# Fitting an antibody to a Cytophagales RNA-binding protein

How do you grip a surface that offers acidic side chains, exposed backbone and a few hydrophobic patches, all close together? Polar groups give up water when a binder covers them and need well-placed partners in return, while the hydrophobic patches need a matching shape. That is the problem posed by our target, an RNA-binding protein from Cytophagales, or possibly one domain of it.

The target sequence: MEKFTLQKDEDFIQLNDLMKVLNWVGSGGEAKQIILSEQVTVNGSIEMRVRRKLHSGDKVQWGDLSAEIS

Our starting antibody Fv: VH: EVQLQESGPSLVKPSQTLSLTCSVTGDSVTSAQRSWIRKFPGNKLEYMGYINLNGSTFYHPSLKSRISITRDTSKNQYYLQLNSVTTEDTATYYCASIQKGVWGAGTTVTVSS VL: DIVLTQSPATLSVTPGDSVSLSCRASQSIFRLLHWYQQKSHESPRLLIKYASQSVSGIPSRFSGSGSGTDFTLSINSVETEDFGMYFCQQLLSRLFTFGGGTKLEIK

Predicted structure:
Amino acid sequence: MEKFTLQKDEDFIQLNDLMKVLNWVGSGGEAKQIILSEQVTVNGSIEMRVRRKLHSGDKVQWGDLSAEIS
Amino acid sequence: EVQLQESGPSLVKPSQTLSLTCSVTGDSVTSAQRSWIRKFPGNKLEYMGYINLNGSTFYHPSLKSRISITRDTSKNQYYLQLNSVTTEDTATYYCASIQKGVWGAGTTVTVSS
Amino acid sequence: DIVLTQSPATLSVTPGDSVSLSCRASQSIFRLLHWYQQKSHESPRLLIKYASQSVSGIPSRFSGSGSGTDFTLSINSVETEDFGMYFCQQLLSRLFTFGGGTKLEIK
Repeated sequence: MEKFTLQKDEDFIQLNDLMKVLNWVGSGGEAKQIILSEQVTVNGSIEMRVRRKLHSGDKVQWGDLSAEIS
Repeated sequence: EVQLQESGPSLVKPSQTLSLTCSVTGDSVTSAQRSWIRKFPGNKLEYMGYINLNGSTFYHPSLKSRISITRDTSKNQYYLQLNSVTTEDTATYYCASIQKGVWGAGTTVTVSS
Repeated sequence: DIVLTQSPATLSVTPGDSVSLSCRASQSIFRLLHWYQQKSHESPRLLIKYASQSVSGIPSRFSGSGSGTDFTLSINSVETEDFGMYFCQQLLSRLFTFGGGTKLEIK
């Protein structure tokens, strides 16, 4: 489980941006297609919103890659 | 580090159900997507399907009527069940982690009368 | 289904040669492609992730390039342990299809 720490002035990061920052994908287009193909979960539920806001405590999974927002 | 190990019968008769076990170590079976893949004689690989963290599944369309992937959290295992097998189901079966590219050692299953 | 076409089906080379293996996708898969090596009686080994990213423990003579529909695995100065099967796999679709493979064999 990777940890991703929000900046002091940020309350959230968008799901597509998180996937890029963690190098799970190389572009927003890659993130979008993976999310829309029902491959990504947030807190155990399939997430289809490409720009889903992720707050501290949220857990994100794509297959065997995972991260927690802190 | 996650490790995957397949187990089950090496011989299954036509029309029977093929049942395989993947034992997971170094990680919880529910913390990642858990996949099955098979390799036919002649080196063709086929992705069979997965069980996701929440227990939802995805199956190859050609297998959807015959395949079931399940898990047992208390044993840290997940399973492949393939019903109504024929000789065309003879293959080496692998459990795998797709994004990380980690595979078990594989188990060869022959379907023969 | 996303179809991956690998060519050539068989590639015969002498140790020390440099070679390129091709994988072509039926639609853009961006860079969402893994390359695997599989030797006889072994499980597949990940060589290159996401088209061009190196994998820990893999010799630097292996490299990957391409994006979209055309991908290449390059082996610089083939060694005797490199002979075997090579597969590509796409990760864009949840039906994670594979190419038909290229057999690398000694000439």

Every structure and binding effect here comes from computation, with no measurement behind it. Numbering runs sequentially along each chain, and antibody residues carry the label VH or VL.

At the outset, the third VH loop, CDR-H3, lies against target Trp62 through Leu65, while CDR-L1 covers the target helix bearing Glu30, Gln33 and Ile34. CDR-L3 reaches target Glu38 and Gln39. We compare each candidate with the template, meaning the best design so far.

## VL R94K

VL Arg94 rests against target Glu38 and Gln39 and forms a salt bridge with the glutamate. With lysine in its place, predicted binding is weaker, and the candidate has no reliable pose. The charge is unchanged, so arginine's reach and broad, flat guanidinium group probably matter.

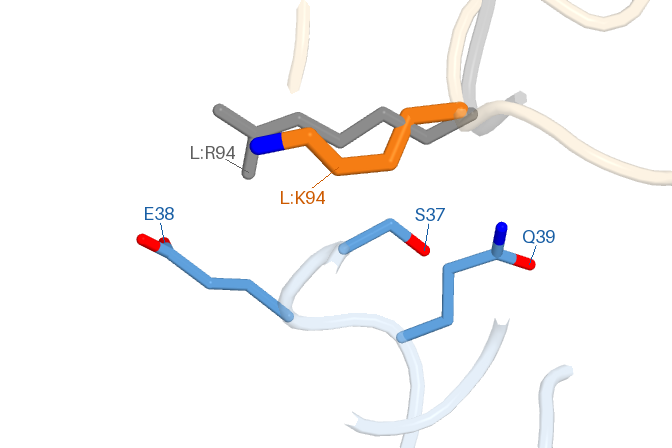
VL R94K, laid onto the template's pose near target Ser37, Glu38 and Gln39, with the old side chain gray, the new one orange and target residues blue. Throughout, dashed lines are the polar contacts of just the one model drawn; some don't hold up in repeat predictions, and the text doesn't count them.

## VH S97P + I98L

VH Ser97 touches target Asp64, and the backbone of VH Ile98 hydrogen-bonds to it. The pair of substitutions is predicted to be advantageous and enters the template.

The proline only grazes Asp64, while the leucine keeps the backbone bond and adds contact with target Gly63. The backbones of VL Leu91 and Leu92 gain bonds to target Gln39 and Ser37, respectively. Proline may stiffen the loop, or leucine may fit better; we cannot separate the two.

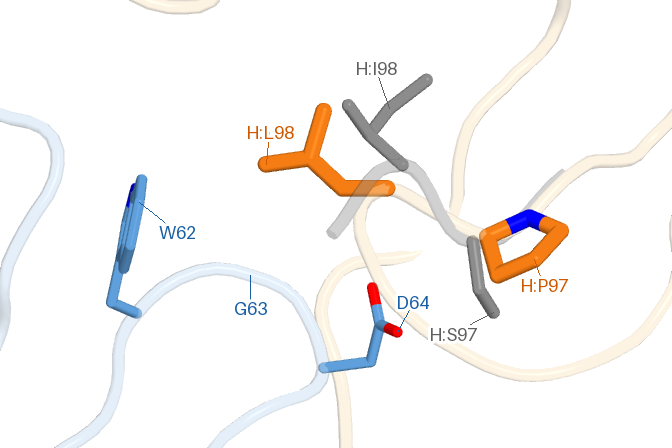
VH S97P + I98L beside target Trp62, Gly63 and Asp64.

## VH Q99R

VH Gln99 bonds to the backbone of target Trp62 and Asp64, makes another bond to Asp64 through its own backbone, and contacts target Leu65. Arginine is expected to reduce affinity sharply.

No dependable pose emerges. A positive charge near an aspartate sounds attractive, but this long, charged side chain may be unable to settle where the neutral amide sits.

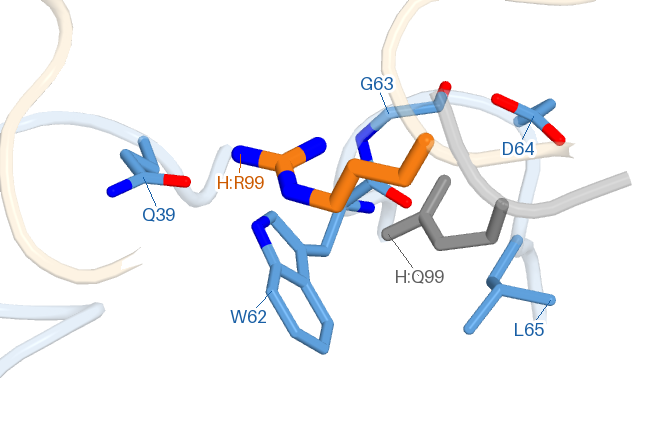
VH Q99R, laid onto the template's pose near target Trp62, Asp64 and Leu65.

## VL L92I

VL Leu92 lies against target Gln33, with its backbone bonded to target Ser37 and Gln39. Moving the side chain's branch point gives a predicted gain, and isoleucine joins the template.

The contacts stay the same, so they don't explain it. Perhaps branching next to the backbone steadies the loop in its bonding shape.

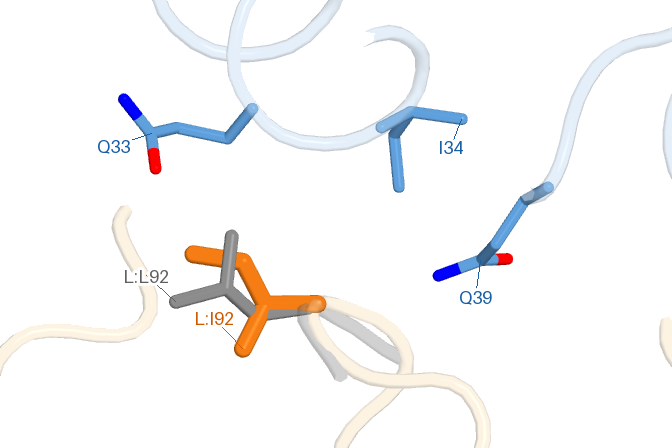
VL L92I near target Gln33, Ile34 and Gln39.

## VH A32I + VL I92L

VH Ala32 sits against target Asp64, and VL Ile92 has the contacts we just saw. This candidate is much less likely to bind, by the model.

Both positions keep their partners, but a salt bridge between VL Arg31 and target Glu30 disappears. Restoring leucine undoes the previous gain and presumably explains part of the drop. The bulkier isoleucine may also crowd Asp64.

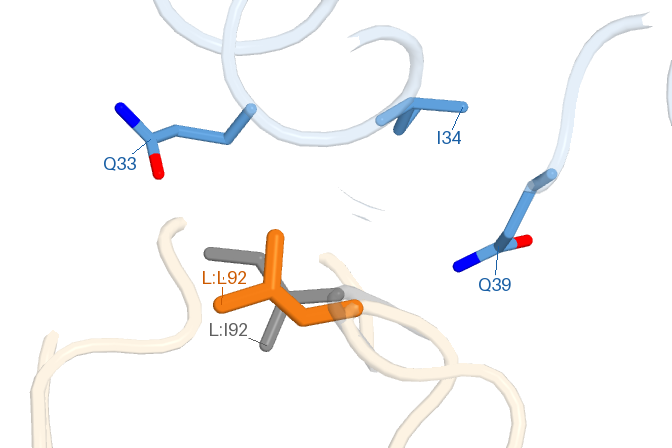
The VL I92L substitution near target Gln33, Ile34 and Gln39.

## VL S93D

VL Ser93 only brushes target Ser37 and Gln39. Aspartate here is predicted to be damaging.

Its contacts are just as faint and offer no explanation. The nearby negative charge of target Glu38 could play a part, but that is a guess.

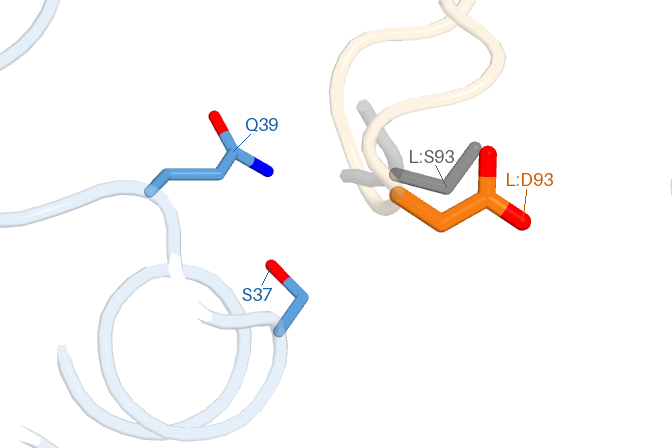
VL S93D beside target Ser37 and Gln39.

## VH L98I + Q99R

VH Leu98 touches target Gly63 and bonds to target Asp64 through its backbone, while VH Gln99 engages target Trp62, Asp64 and Leu65. Replacing both brings a large predicted loss.

The model cannot place this candidate with confidence. Arginine alone did the same to an earlier template, so we learn little about the return to isoleucine.

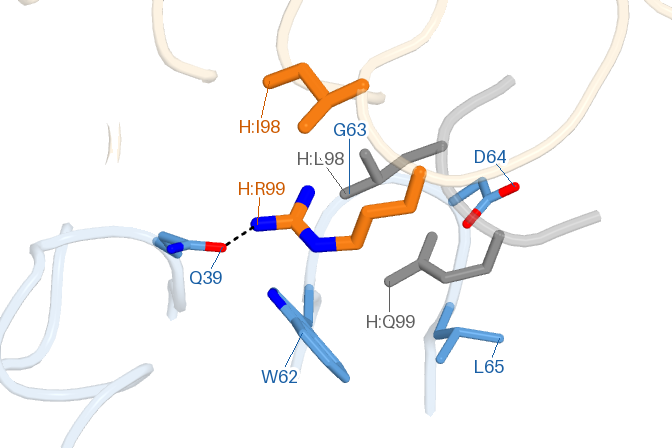
VH L98I + Q99R near target Trp62, Gly63, Asp64 and Leu65.

## VH L98D + VL F96L

Here we change VH Leu98, beside target Gly63 and Asp64, together with VL Phe96, which leans on target Gln39. Predicted binding is far weaker.

Both new residues hardly reach their partners, and the backbone bond from VH position 98 to Asp64 is gone. So are the VL Arg31 salt bridge and two interactions with target Trp62. Aspartate may repel Asp64, and leucine may leave a gap where the ring was; either could be responsible.

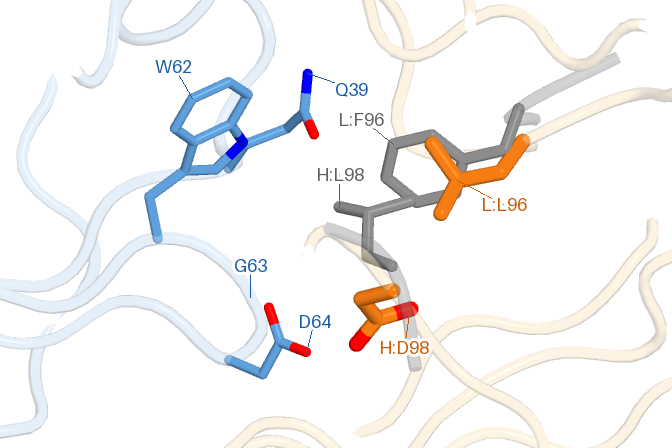
VH L98D + VL F96L near target Gln39, Gly63 and Asp64.

## VL Y50K

Over in CDR-L2, VL Tyr50 rests on target Trp62 and hydrogen-bonds to the backbone of target Trp24. Lysine is expected to enhance affinity, and we carry it forward.

It gives up the ring contact but bonds to the backbone of both target Asn23 and Trp24. A flexible chain ending in an ammonium group is well suited to neighboring carbonyls, which may explain the gain. Meanwhile, VH Gln99 loses its bonds to the target backbone, so those appear dispensable here.

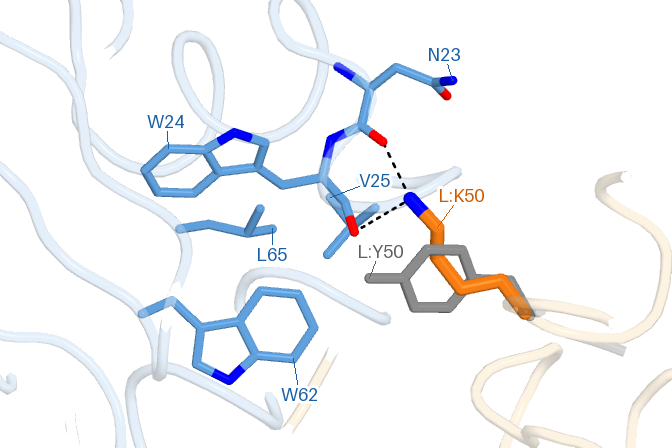
VL Y50K near target Asn23, Trp24 and Trp62.

## VL S93D with VL Lys50

In the current template, VL Ser93 makes only glancing contact with target Gln39. This time aspartate is predicted to be tolerated, with essentially no change, and we keep serine.

The aspartate skims target Ser37 and Gln39 without forming a bond. Its earlier penalty may depend on the background, but neither candidate shows a benefit.

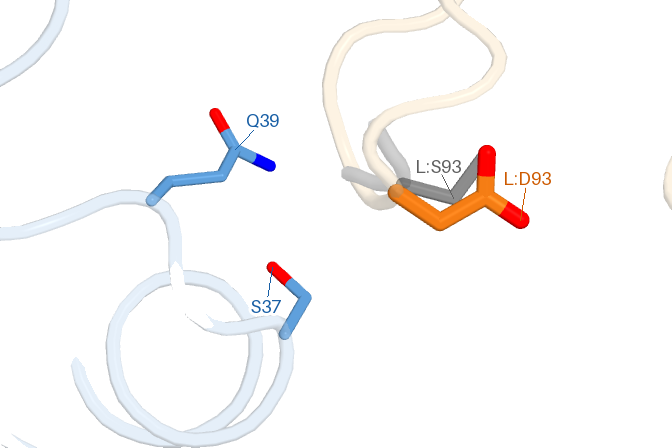
VL S93D next to target Ser37 and Gln39.

## VL L91E

VL Leu91 meets the target through a backbone bond to Gln39. Putting glutamate here is predicted to be severely damaging.

That bond survives, and the new side chain presses against target Trp62. VH Gln99 regains bonds to the target backbone, but VL Lys50 loses its bond to target Asn23, and VL Ile92 its bond to target Ser37. The likely cost is a carboxylate stripped of water beside a hydrophobic ring.

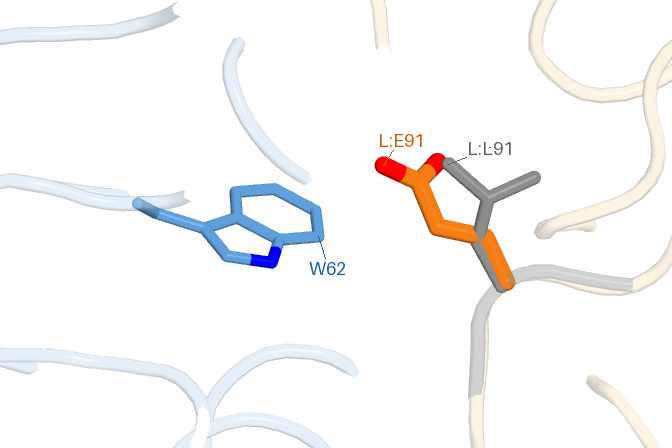
VL L91E beside target Trp62.

## VH Q99N + VL Q53L

VH Gln99 now lies against target Trp62 and Leu65, with its backbone bonded to target Asp64. VL Gln53 scarcely reaches target Asn23. The model rates this candidate less likely to bind.

Asparagine keeps the packing and bonds to the Trp62 backbone, while the leucine finds no steady contact. VH positions 98 and 99 both lose their backbone bonds to Asp64. The shorter amide may pull the loop out of position, though the VL substitution could also contribute.

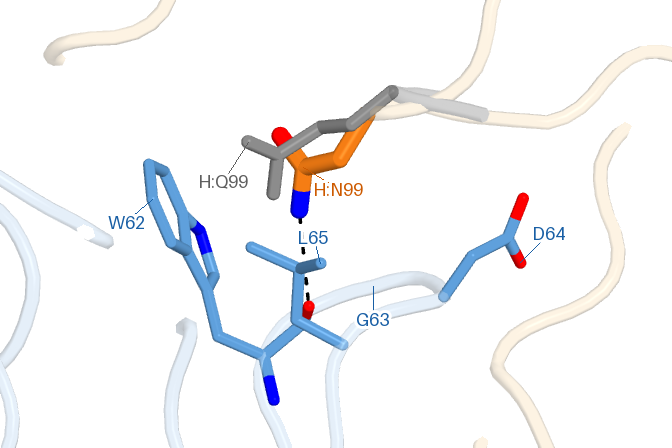
The VH Q99N substitution near target Trp62, Asp64 and Leu65.

## VH Q33Y

VH Gln33 touches target Gly63, and their backbones share a hydrogen bond. Tyrosine gives a predicted loss.

It retains both interactions and reaches target Gln39, bonding to its backbone. Other contacts appear too, but VH Ala32 leaves target Asp64, and VL Lys50 loses its bond to target Trp24. The ring may shift the whole fit at a cost that its new contacts don't repay.

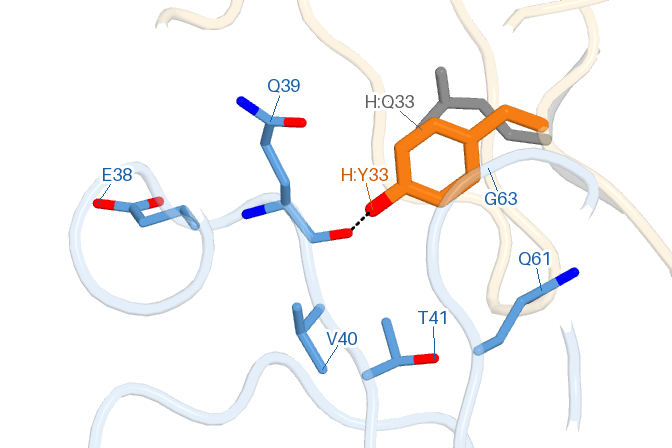
VH Q33Y near target Gln39, Thr41 and Gly63.

## VH Q99R + K100R

VH Gln99 and Lys100 both contact target Leu65 and bond to target Asp64 through their backbones. The glutamine also touches target Trp62, and the lysine rests on Asp64. With two arginines, expected affinity falls steeply.

The pose is again uncertain, as with every candidate carrying VH Arg99. That substitution is probably sufficient, leaving the effect of K100R unknown.

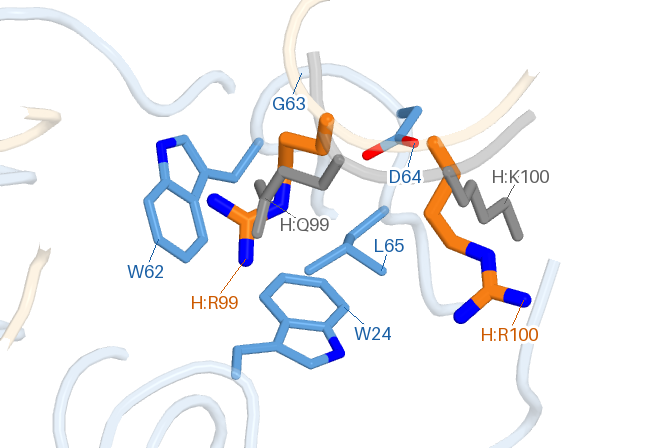
VH Q99R + K100R near target Trp62, Asp64 and Leu65.

## VH P97N + Q99E

VH Pro97 lightly touches target Asp64, while VH Gln99 bonds to it and lies against target Trp62 and Leu65. The combination produces a major predicted loss.

There is no trustworthy pose to inspect. Glutamate has nearly glutamine's shape but brings a negative charge close to Asp64, and removing proline may loosen the loop. We cannot apportion the effect.

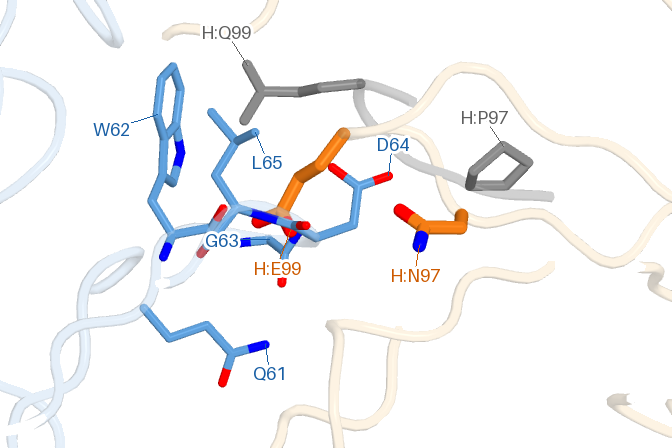
VH P97N + Q99E, laid onto the template's pose near target Trp62, Asp64 and Leu65.

## VL F30R

VL Phe30 covers Gly29, Glu30 and Gln33 on the target helix. Arginine is expected to reduce affinity.

It touches the same residues and adds a hydrogen bond to Gln33, but forms no salt bridge with Glu30. Glycine leaves a flat patch on a helix, and a rigid ring probably covers it better than a flexible, charged chain.

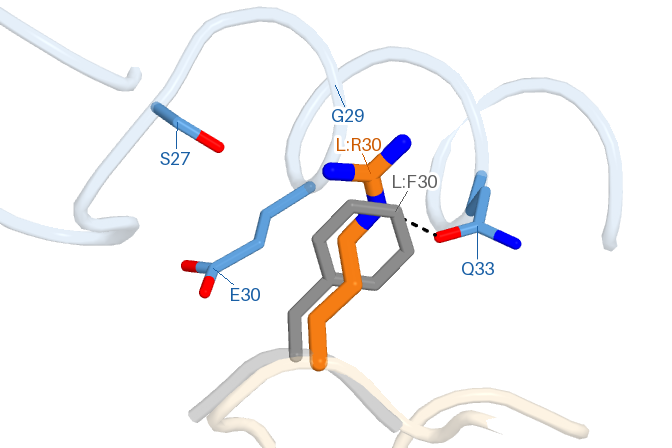
VL F30R against target Gly29, Glu30 and Gln33.

## VH Q99Y

We return to VH Gln99, with its contacts to target Trp62 and Leu65 and its backbone bond to target Asp64. When it becomes tyrosine, predicted binding is weaker.

All those interactions persist, so the contacts give no clear reason. Taken with the other substitutions here, the result suggests a position sensitive to size as well as charge.

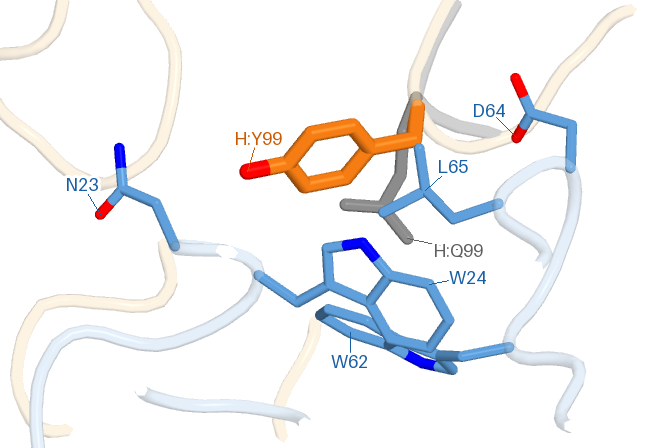
VH Q99Y near target Trp62, Asp64 and Leu65.

## VH L98R

In this template, VH Leu98 engages the target through its backbone bond to Asp64. With arginine, the candidate is less likely to bind, by the model.

The arginine keeps that bond, touches target Gly63 and hydrogen-bonds to target Gln39, while VL Lys50 loses its bond to target Trp24. It finds no salt bridge, so burying its charge may cost more than the new contacts return.

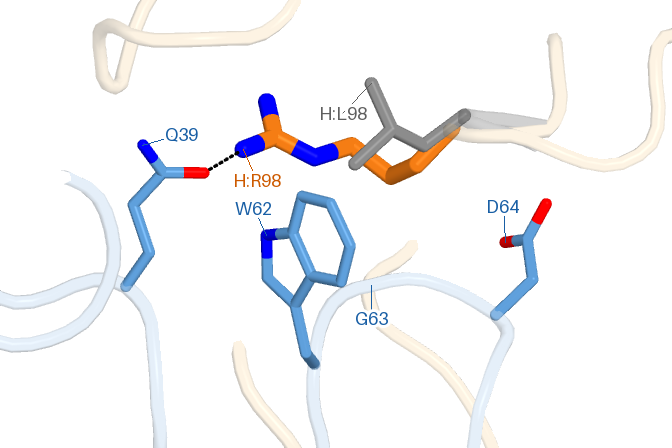
VH L98R near target Gln39, Gly63 and Asp64.

## What this target wants

The best design carries VH S97P + I98L and VL Y50K + L92I. Its predicted binding is far stronger than the start's, although confidence in the modelled interface is only moderate.

Its sequence: VH: EVQLQESGPSLVKPSQTLSLTCSVTGDSVTSAQRSWIRKFPGNKLEYMGYINLNGSTFYHPSLKSRISITRDTSKNQYYLQLNSVTTEDTATYYCAPLQKGVWGAGTTVTVSS VL: DIVLTQSPATLSVTPGDSVSLSCRASQSIFRLLHWYQQKSHESPRLLIKKASQSVSGIPSRFSGSGSGTDFTLSINSVETEDFGMYFCQQLISRLFTFGGGTKLEIK

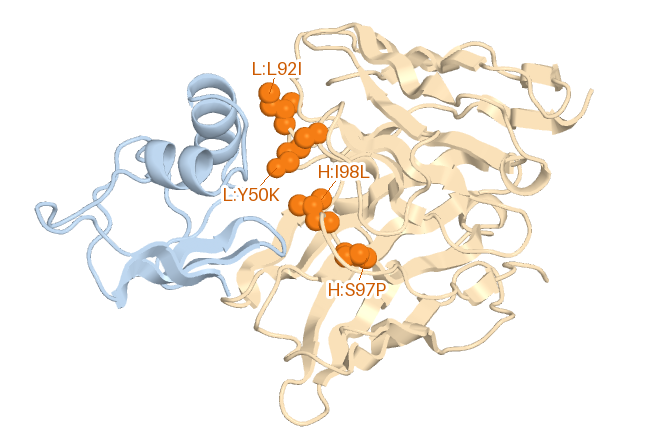
The whole final complex, with the target pale blue, the binder pale orange and the side chains that differ from the start as orange spheres.

The predictions favor a binder that does much of its hydrogen bonding with its own backbone. VH Leu98, Gln99 and Lys100 hold target Asp64 this way, VH Gln33 pairs with target Gly63, and VL Leu91 and Ile92 bond to target Gln39, with Ile92 also reaching Ser37. The side chains favored along these loops are mostly uncharged: proline and leucine together at VH 97 and 98, glutamine at VH 33 and 99, and branched hydrophobic residues at VL 91 and 92.

Positive charge is favored where it has a definite partner, as VL Arg94 has in target Glu38, and VL Lys50 in the backbone of target Asn23 and Trp24. Against the target helix, the model prefers the ring of VL Phe30 to arginine.

The predictions argue most strongly against arginine at VH 99 and glutamate at VL 91, and also against arginine at VH 98 and tyrosine at VH 33 or 99. Acids at VH 98 or 99, added bulk at VH 32 and loss of the ring at VL 96 are suspect, though each appears only alongside another substitution. On this surface, an extra hydrogen bond is no guarantee of a predicted gain, so check what happens to the rest of the interface when you add one.